# Designing a minibinder against an Htaa domain

The target is an Htaa domain-containing protein from Rhodococcus.

Target sequence: MTAGVGPFVVPQVGLTWGIKRSFIRYIATLPDGRHSMSDGAYLGETSYFTFPPVPSPDVPQVMRFGGVVRIGGHGGMLDLLIAEPWVEMTESGPILTVVDPTGPPDRTRRITLAELHPQDSGLAERQYTATLADAGSAIFDHHYPAGTELDTVVIQ

Starting binder sequence: MSLREIIEILFYQLEDLIERIEEIDREEARKKRRALKEIRALFDGLSGDYTEVLRRLERFVVELFKNKSVIPNPEDERFYINFIRKLLRREQ

Predicted starting complex, target first:
């Protein structure tokens, strides 16, 4: 058996993700709909967010990404925060974790946002379909139930 | 933020939506504003259990979105319904 994916497979661009396309399209229709990117996250022309890679050489089972995406609308009734997404390999498969927005300001508490399912692309980039985890429903303020399909995560 | 404060914001958002409807159909807006005001009066008289207010707001949203010709954004119905149902689960 090989050790985990060590420093030989390091993301060069980041984690690119539309989160949930229909949700983002809906936000775009709101009079006060907004999204913002900070800490190195950015939005490409195709409405996909990219979170930059963060080196984690001593933790090969975790791919770390920085950046913050915040989405809001409806006078604050809708307020979604995606911060510092990490891909973590667990005994039950890969998961996507993020900073718990209700946690301490040092961002040390994490929440499992989604379960990831690898796609056999045959390409250098990695692709994962994503389904909302039980704990991740809180990130969407429980507007979507666990098991909801999210956009495909692309790591390159 | 307390549940009461969240419901206050929900009222403000629905009032804003009615203002948008008024730009298209003043009589529809007047009718819906009156209906919402009745629910607000019930809410103002409560200090705790908001279950009935939330159920009335859910019915109000359903009725509001039936007249598609005056609705600025039909996708809002799903948001409001899901939001109200989330608050109902908090009450239970």
């Amino acid at each position: 058996m090989t050790a985990g994916v060590g420093p030989f497979v390091v993301p060069q661009v980041g984690l690119t993700w539309g989160i949930k396309r229909s949700f983002i399209r809906y936000i775009a229709t709101l009079p006060d709909g907004r999204h913002s990117m900070s800490d190195g996250a950015y939005l490409g022309e195709t409405s996909y967010f990219t979170f930059p890679p963060v080196p984690s050489p001593d933790v090969p089972q975790v791919m770390r990404f920085g950046g913050v995406v915040r989405i809001g609308g409806h006078g604050g009734m809708l307020d979604l925060l995606i911060a510092e997404p990490w891909v973590e390999m667990t005994e039950s498969g890969p998961i996507l974790t993020v900073v718990d927005p209700t946690g301490p300001p040092d961002r040390t508490r994490r929440i499992t946002l989604a379960e990831l399912h690898p796609q056999d692309s045959g390409l250098a980039e990695r692709q994962y379909t994503a389904t909302l985890a039980d704990a991740g429903s809180a990130i969407f303020d429980h507007h979507y139930p666990a098991g909801t399909e999210l956009d495909t995560v692309v790591i390159q | 933020m307390s549940l009461r404060e969240i419901i206050e914001i929900l009222f403000y958002q629905l009032e804003d939506l009615i203002e948008r409807i008024e730009e298209i159909d003043r009589e529809e807006a007047r009718k819906k504003r009156r209906a919402l005001k009745e629910i607000r009066a019930l809410f103002d008289g409560l200090s705790g259990d908001y279950t009935e207010v939330l159920r009335r707001l859910e019915r109000f949203v359903v009725e509001l979105f039936k007249n598609k010709s005056v609705i600025p954004n039909p996708e809002d119905e799903r948001f409001y319904i899901n939001f109200i149902r989330k608050l109902l689960r908090r009450e239970q």

Nothing here was tested in a laboratory: all structures and effects on binding are computed.

## Helix 4 and its surroundings

Q: In the binder's helix 4, E75 rests against target Y26, and F79 lies against target H74, M77, L78 and H143. Briefly, what does E75Q+F79I do to predicted binding?

A: It impairs it, so the starting design remains the current lead. The mutant cannot be placed reliably on the target, leaving no new contacts to read. Losing a charge or an aromatic ring could matter, but this pair cannot tell us which.

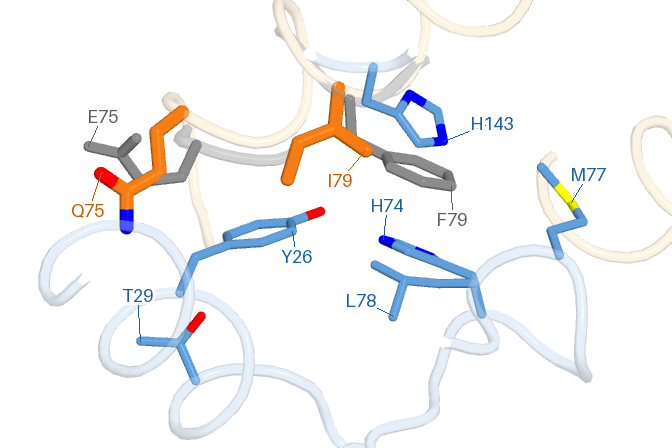
E75Q+F79I is overlaid on the starting pose near target Y26, H74, M77, L78 and H143, with old side chains gray, new ones orange and target residues blue. Throughout, dashed lines are the polar contacts of just the one model drawn; the description keeps to bonds found in a majority of the models.

Q: Binder I6, in helix 1, has no lasting target contact, while F79 meets target H74, M77, L78 and H143. Would I6R+F79I be preferred over the current lead?

A: Yes, it is predicted to bind better, and both edits are kept. I79 retains the phenylalanine's partners and adds target Y26, while R6 stays clear of the target. Binder D76 now leans on target H74, and N82 on H143, although a few contacts disappear, including the hydrogen bond from binder N73 to target T29. Isoleucine may let the helix settle differently, but neither edit can be credited alone.

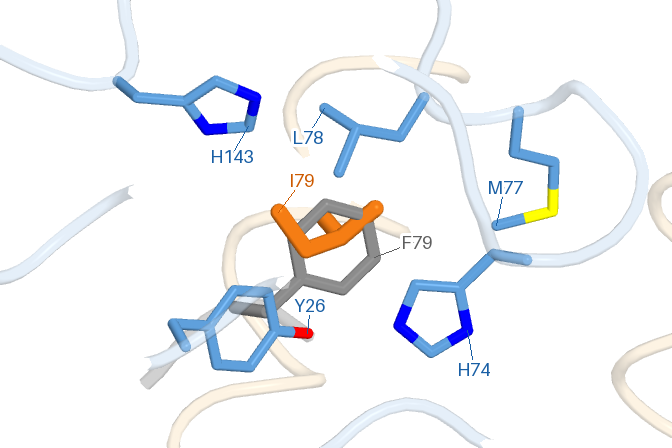
F79I is shown among target Y26, H74, M77, L78 and H143.

Q: In helix 4, binder R78 grazes target H143 and Y144, and binder Y80 sits against target M77. Does R78H+Y80M improve complementarity at the interface?

A: No, predicted binding worsens sharply, and the edits are dropped. No dependable pose emerges. A flexible methionine may cover target M77 less well than a flat tyrosine ring, though R78H could also be responsible.

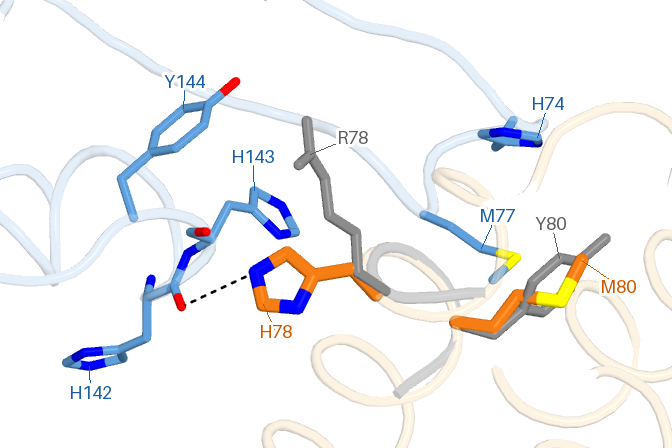
R78H+Y80M is shown near target H74, M77, H142, H143 and Y144.

Q: Binder D76 hydrogen-bonds to target Y26 and H74, I79 nestles among target Y26, H74, M77, L78 and H143, and K86 forms a salt bridge with target D141. What is the expected effect of D76E+I79F+K86R?

A: Binding is expected to weaken, so the current lead stands. The mutant's position on the target is uncertain. Both charges are conserved, which suggests that side-chain length or shape matters at one or more of these sites.

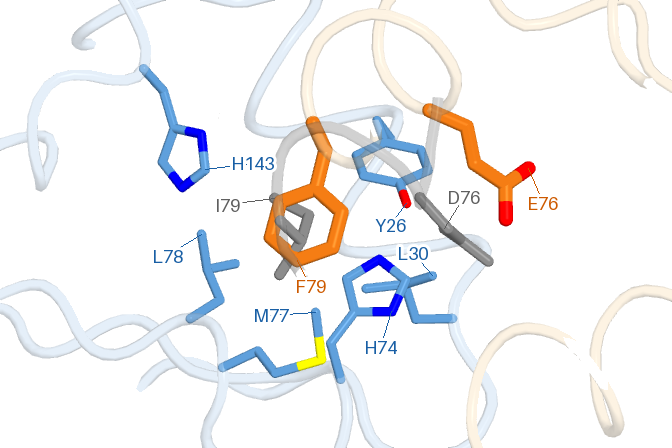
D76E and I79F are shown beside target Y26, H74, M77, L78 and H143.

## The edges of the interface

Q: Neither binder E19, in helix 1, nor P72, in the loop before helix 4, holds a steady contact with the target. Would E19R+P72L be favored over the current lead?

A: Yes, its modelled binding is better, and both edits carry forward. The new residues make no steady contact either, so contacts do not explain the gain. A change in overall charge or loop flexibility is only a possibility.

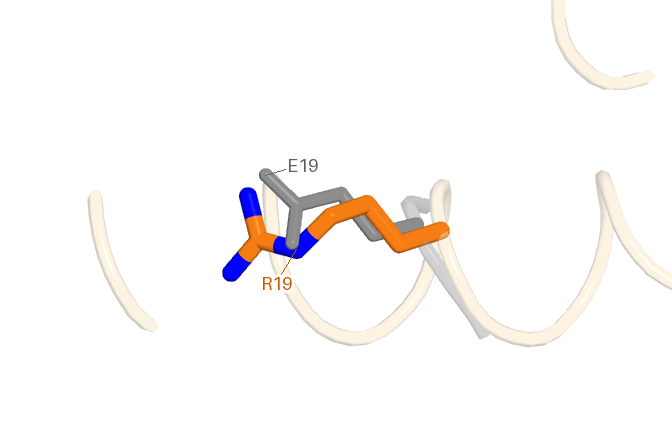
E19R is shown with no target residue near enough to draw.

Q: Binder loop residue N73 brushes target Y26. Binder R78 hydrogen-bonds to the backbone of target H143, and N82 both touches and hydrogen-bonds to that histidine. Does N73V+R78Y+N82Q improve the fit?

A: No, computed binding worsens, and the mutant is set aside. V73 has no lasting contact, while Y78 keeps the backbone bond and lies against H143. Q82 still touches H143 but loses its hydrogen bond, perhaps because the longer side chain misplaces the amide. Any of the edits could contribute.

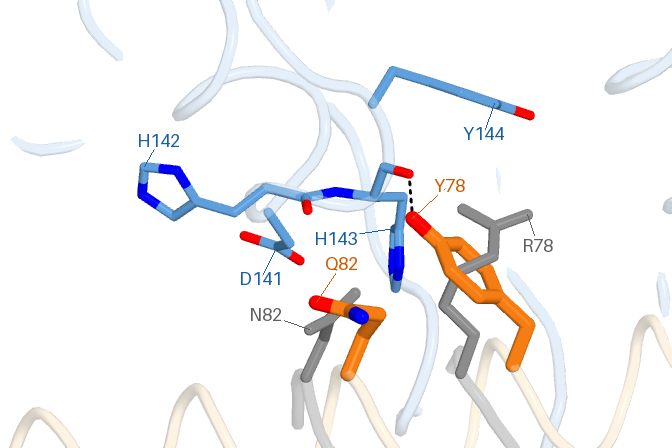
R78Y and N82Q are shown near target D141, H142, H143 and Y144.

Q: Binder Y12, in helix 1, and R90, in helix 4, lack stable target contacts, while R78 bonds to the backbone of target H143. In brief, how does Y12D+R78T+R90A affect predicted binding?

A: It improves it, and this mutant becomes the current lead. D12 and A90 remain off the target, and T78 only skims H143. The arginine's hydrogen bond therefore appears dispensable, but the contacts offer no reason for the gain.

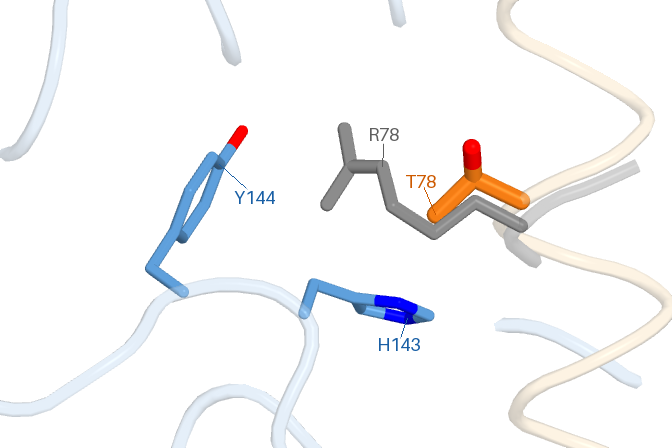
R78T is shown beside target H143 and Y144.

## Helices 1 and 4 around target H74 and M77

Q: Binder Q13, in helix 1, lies against target H74 and M77, and E75 touches target Y26. Would Q13D+E75Q engage the target better than the current lead?

A: No, the current lead is predicted to bind far better and stays. D13 keeps its neighbors and adds a hydrogen bond to H74, and Q75 still meets Y26. Binder I9 gains contact with target G75, while K86 loses its close packing with target D141. Moving a negative charge from position 75 to position 13 may be unfavorable at either end.

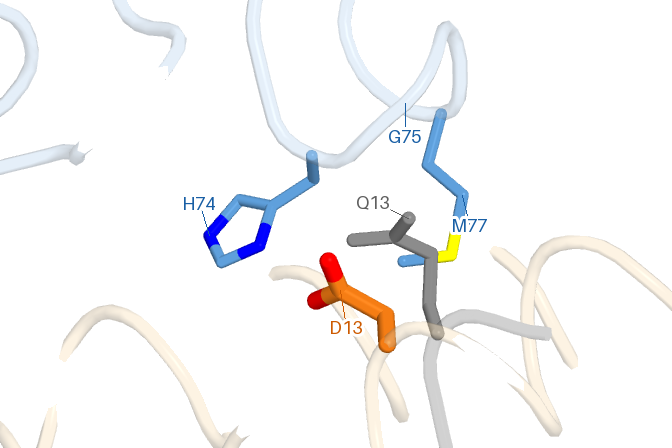
Q13D is shown next to target H74, G75 and M77.

Q: Binder I79 now contacts target Y26, H74, L78 and H143, and R89, farther along helix 4, lightly touches target H142. Does I79T+R89S make the surfaces more complementary?

A: No, modelled binding declines, and neither edit is kept. T79 hydrogen-bonds to target Y26 and H143 and still touches H74 and L78, whereas S89 has no steady contact. Binder T78 moves against H143 as N82 lets go of it. The site around position 79 probably values nonpolar surface more than a small polar group, though R89S may share the cost.

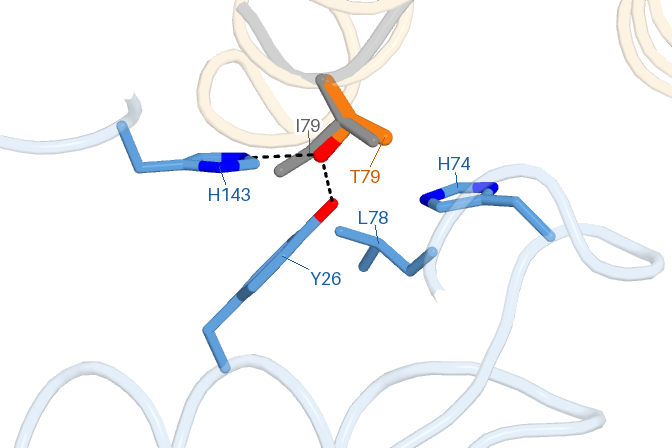
I79T is shown among target Y26, H74, L78 and H143.

Q: Binder Q13 rests on target H74 and M77. What does Q13D alone do to predicted binding?

A: It impairs it, and Q13 stays. D13 again hydrogen-bonds to H74 and touches both residues, but binder Y80 loses contact with H74, and K86 no longer fits closely against target D141. A short, charged side chain may be costly to shield from water beside a methionine. The decline is smaller than with Q13D+E75Q, suggesting that E75Q does harm of its own.

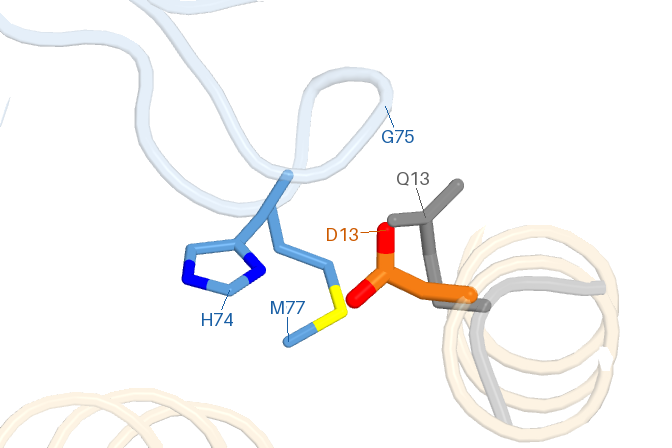
Q13D is shown with target H74, G75 and M77.

Q: Binder I9, in helix 1, grazes target H74, G75 and M77. Binder D76 hydrogen-bonds to target Y26 and H74, and I79 sits against those residues as well as target L78 and H143. Would I9M+D76S+I79H be preferred?

A: No, it is expected to bind much worse than the current lead and is discarded. It has no trustworthy pose. Serine lacks aspartate's charge and reach, and histidine brings polarity to a partly hydrophobic site, but the effects cannot be separated.

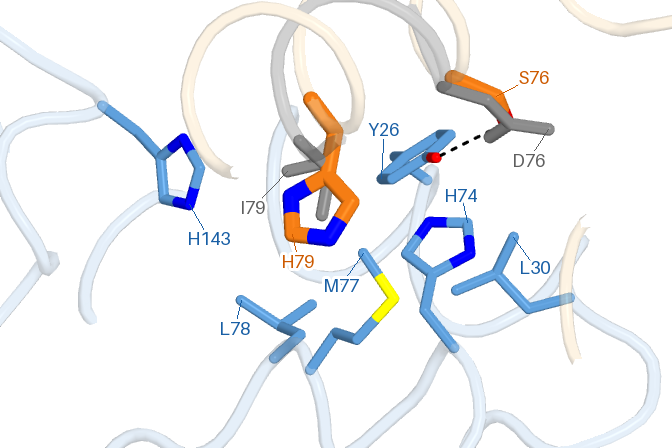
D76S and I79H are shown near target Y26, H74, M77, L78 and H143.

Q: Binder I9 makes light contact with target H74, G75 and M77, while K86 lies against target D141 in a salt bridge. Does I9A+K86G improve complementarity?

A: No, computed binding falls steeply, so the current lead is unchanged. A9 just reaches target G75 and M77, and G86 has no steady contact, although binder R89 settles against target H142. Losing the salt bridge is a plausible cause, and glycine also tends to destabilize helices. The smaller side chain at position 9 may add to the loss.

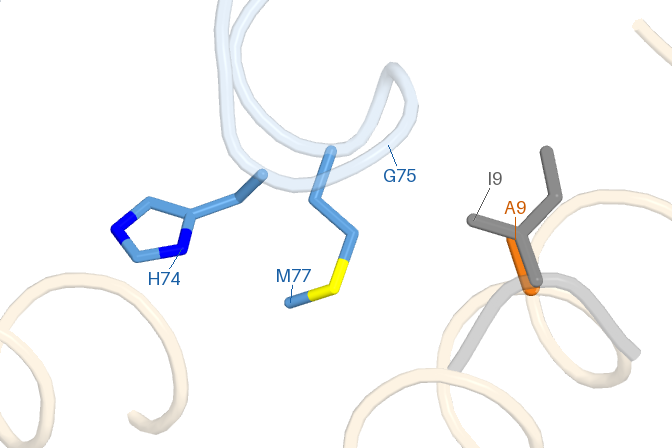
I9A is shown beside target H74, G75 and M77.

Q: Binder K86 touches target D141 and pairs with its charge. Briefly, what is the predicted effect of K86R?

A: It weakens binding, and lysine is retained. R86 preserves both interactions with D141 and even adds a hydrogen bond to the backbone of target M77. These contacts do not account for the decline. The bulkier guanidinium group may fit less comfortably, so positive charge alone seems insufficient.

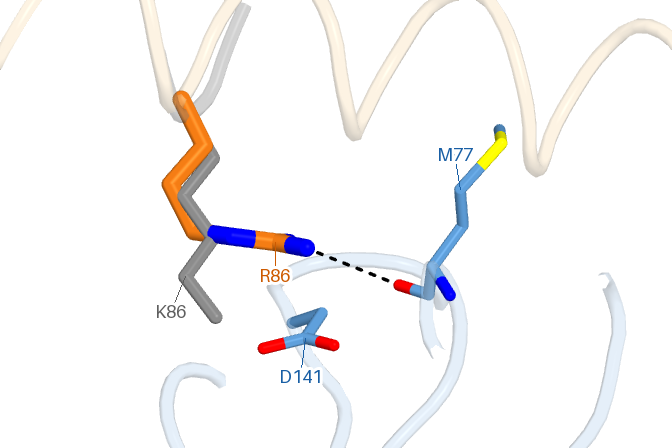
K86R is shown with target M77 and D141.

Q: Binder Q13 contacts target H74 and M77, and F83, in helix 4, also lies against M77. Would Q13E+F83V be chosen over the current lead?

A: No, its predicted binding is far poorer. E13 hydrogen-bonds to H74 but loses M77 and comes close to the like charge of target D32. V83 still touches M77, while binder K86 loses packing with target D141. Charge repulsion and thinner coverage of the methionine could both contribute.

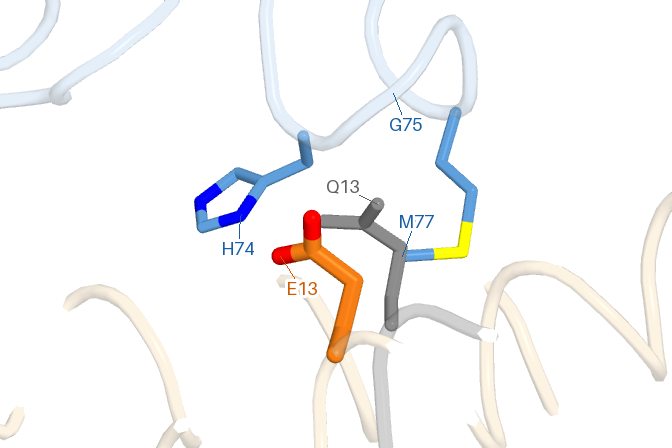
Q13E is shown near target H74, G75 and M77.

Q: Starting again from binder Q13 against target H74 and M77, and F83 against M77, does Q13Y+F83H improve the match?

A: No, modelled binding is much worse, and both original residues stay. Y13 touches target H74, G75 and M77 and hydrogen-bonds to D32 and the G75 backbone. H83 remains on M77, and binder Y80 gains a hydrogen bond to H74, but K86 again loses packing with target D141. Tyrosine may shift the binder, or histidine may be too polar a partner for methionine. Extra hydrogen bonds evidently do not guarantee a better prediction.

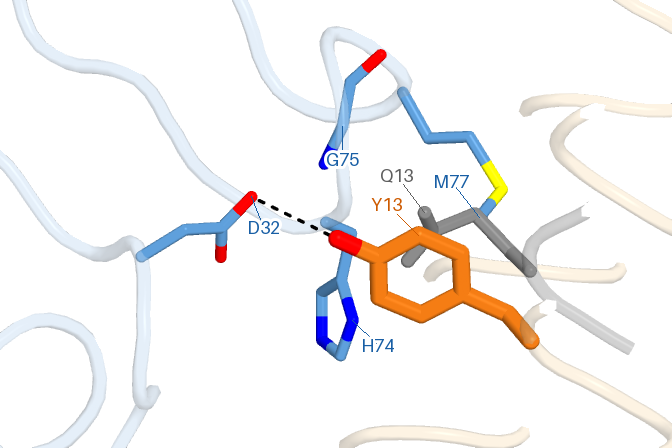
Q13Y is shown among target D32, H74, G75 and M77.

## Helix 4 between target Y26 and H143

Q: Binder I79 is surrounded by target Y26, H74, L78 and H143. What does I79W do to predicted binding?

A: It improves it, and the edit is kept. W79 gives up target H74 but retains Y26, L78 and H143, reaches F23, L80 and F140, and hydrogen-bonds to H143. Binder E75 also bonds to H143, and T78 rests against it. Binder N82 leaves that histidine, and D76 loses its hydrogen bond to target H74.

The large indole probably fills a hydrophobic pocket that neither isoleucine nor phenylalanine fully reached, while offering an NH group for hydrogen bonding. Because this is a single edit, the gain can be assigned to it.

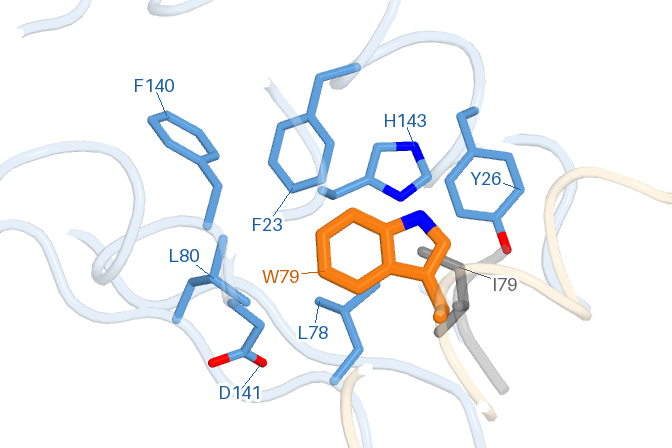
I79W is shown among target F23, Y26, L78, L80, F140 and H143.

## The complete interface

The I79W mutant is the best design overall. It is predicted to bind far better than the start, with a confidently modelled interface, and differs from the start by I6R+Y12D+E19R+P72L+R78T+F79W+R90A.

Final binder sequence: MSLRERIEILFDQLEDLIRRIEEIDREEARKKRRALKEIRALFDGLSGDYTEVLRRLERFVVELFKNKSVILNPEDETWYINFIRKLLRAEQ

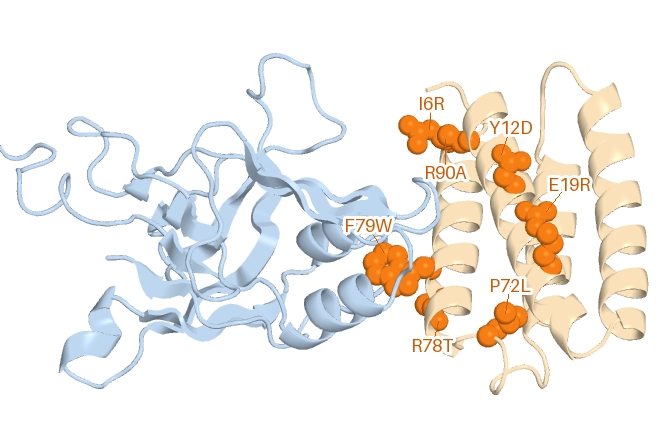
The final complex is shown with the target pale blue, the binder pale orange and the side chains that differ from the start as orange spheres.

## What the target wants from a binder

The predictions favor tryptophan at binder position 79, filling the pocket formed by target F23, Y26, L78, L80, F140 and H143. Beside it, they favor keeping the acidic binder residues E75, which hydrogen-bonds to target H143, and D76, which bonds to target Y26. A small threonine suffices at binder position 78.

Target M77 is covered by nonpolar and aromatic side chains from binder I9, L10, Y80 and F83, with neutral Q13 spanning it and target H74. Lysine at binder position 86 supplies the preferred salt bridge to target D141. Support for I9, E75, D76, Y80 and F83 comes from combined edits, and L10 was never varied.

The clearest edits to avoid are Q13D and K86R, each of which weakens predicted binding alone. More tentatively, the predictions disfavor glutamate or tyrosine at position 13, threonine or histidine at 79, glycine at 86, and smaller or more polar side chains over target M77. Added hydrogen bonds often accompany poorer predictions here, so they are no substitute for a good fit.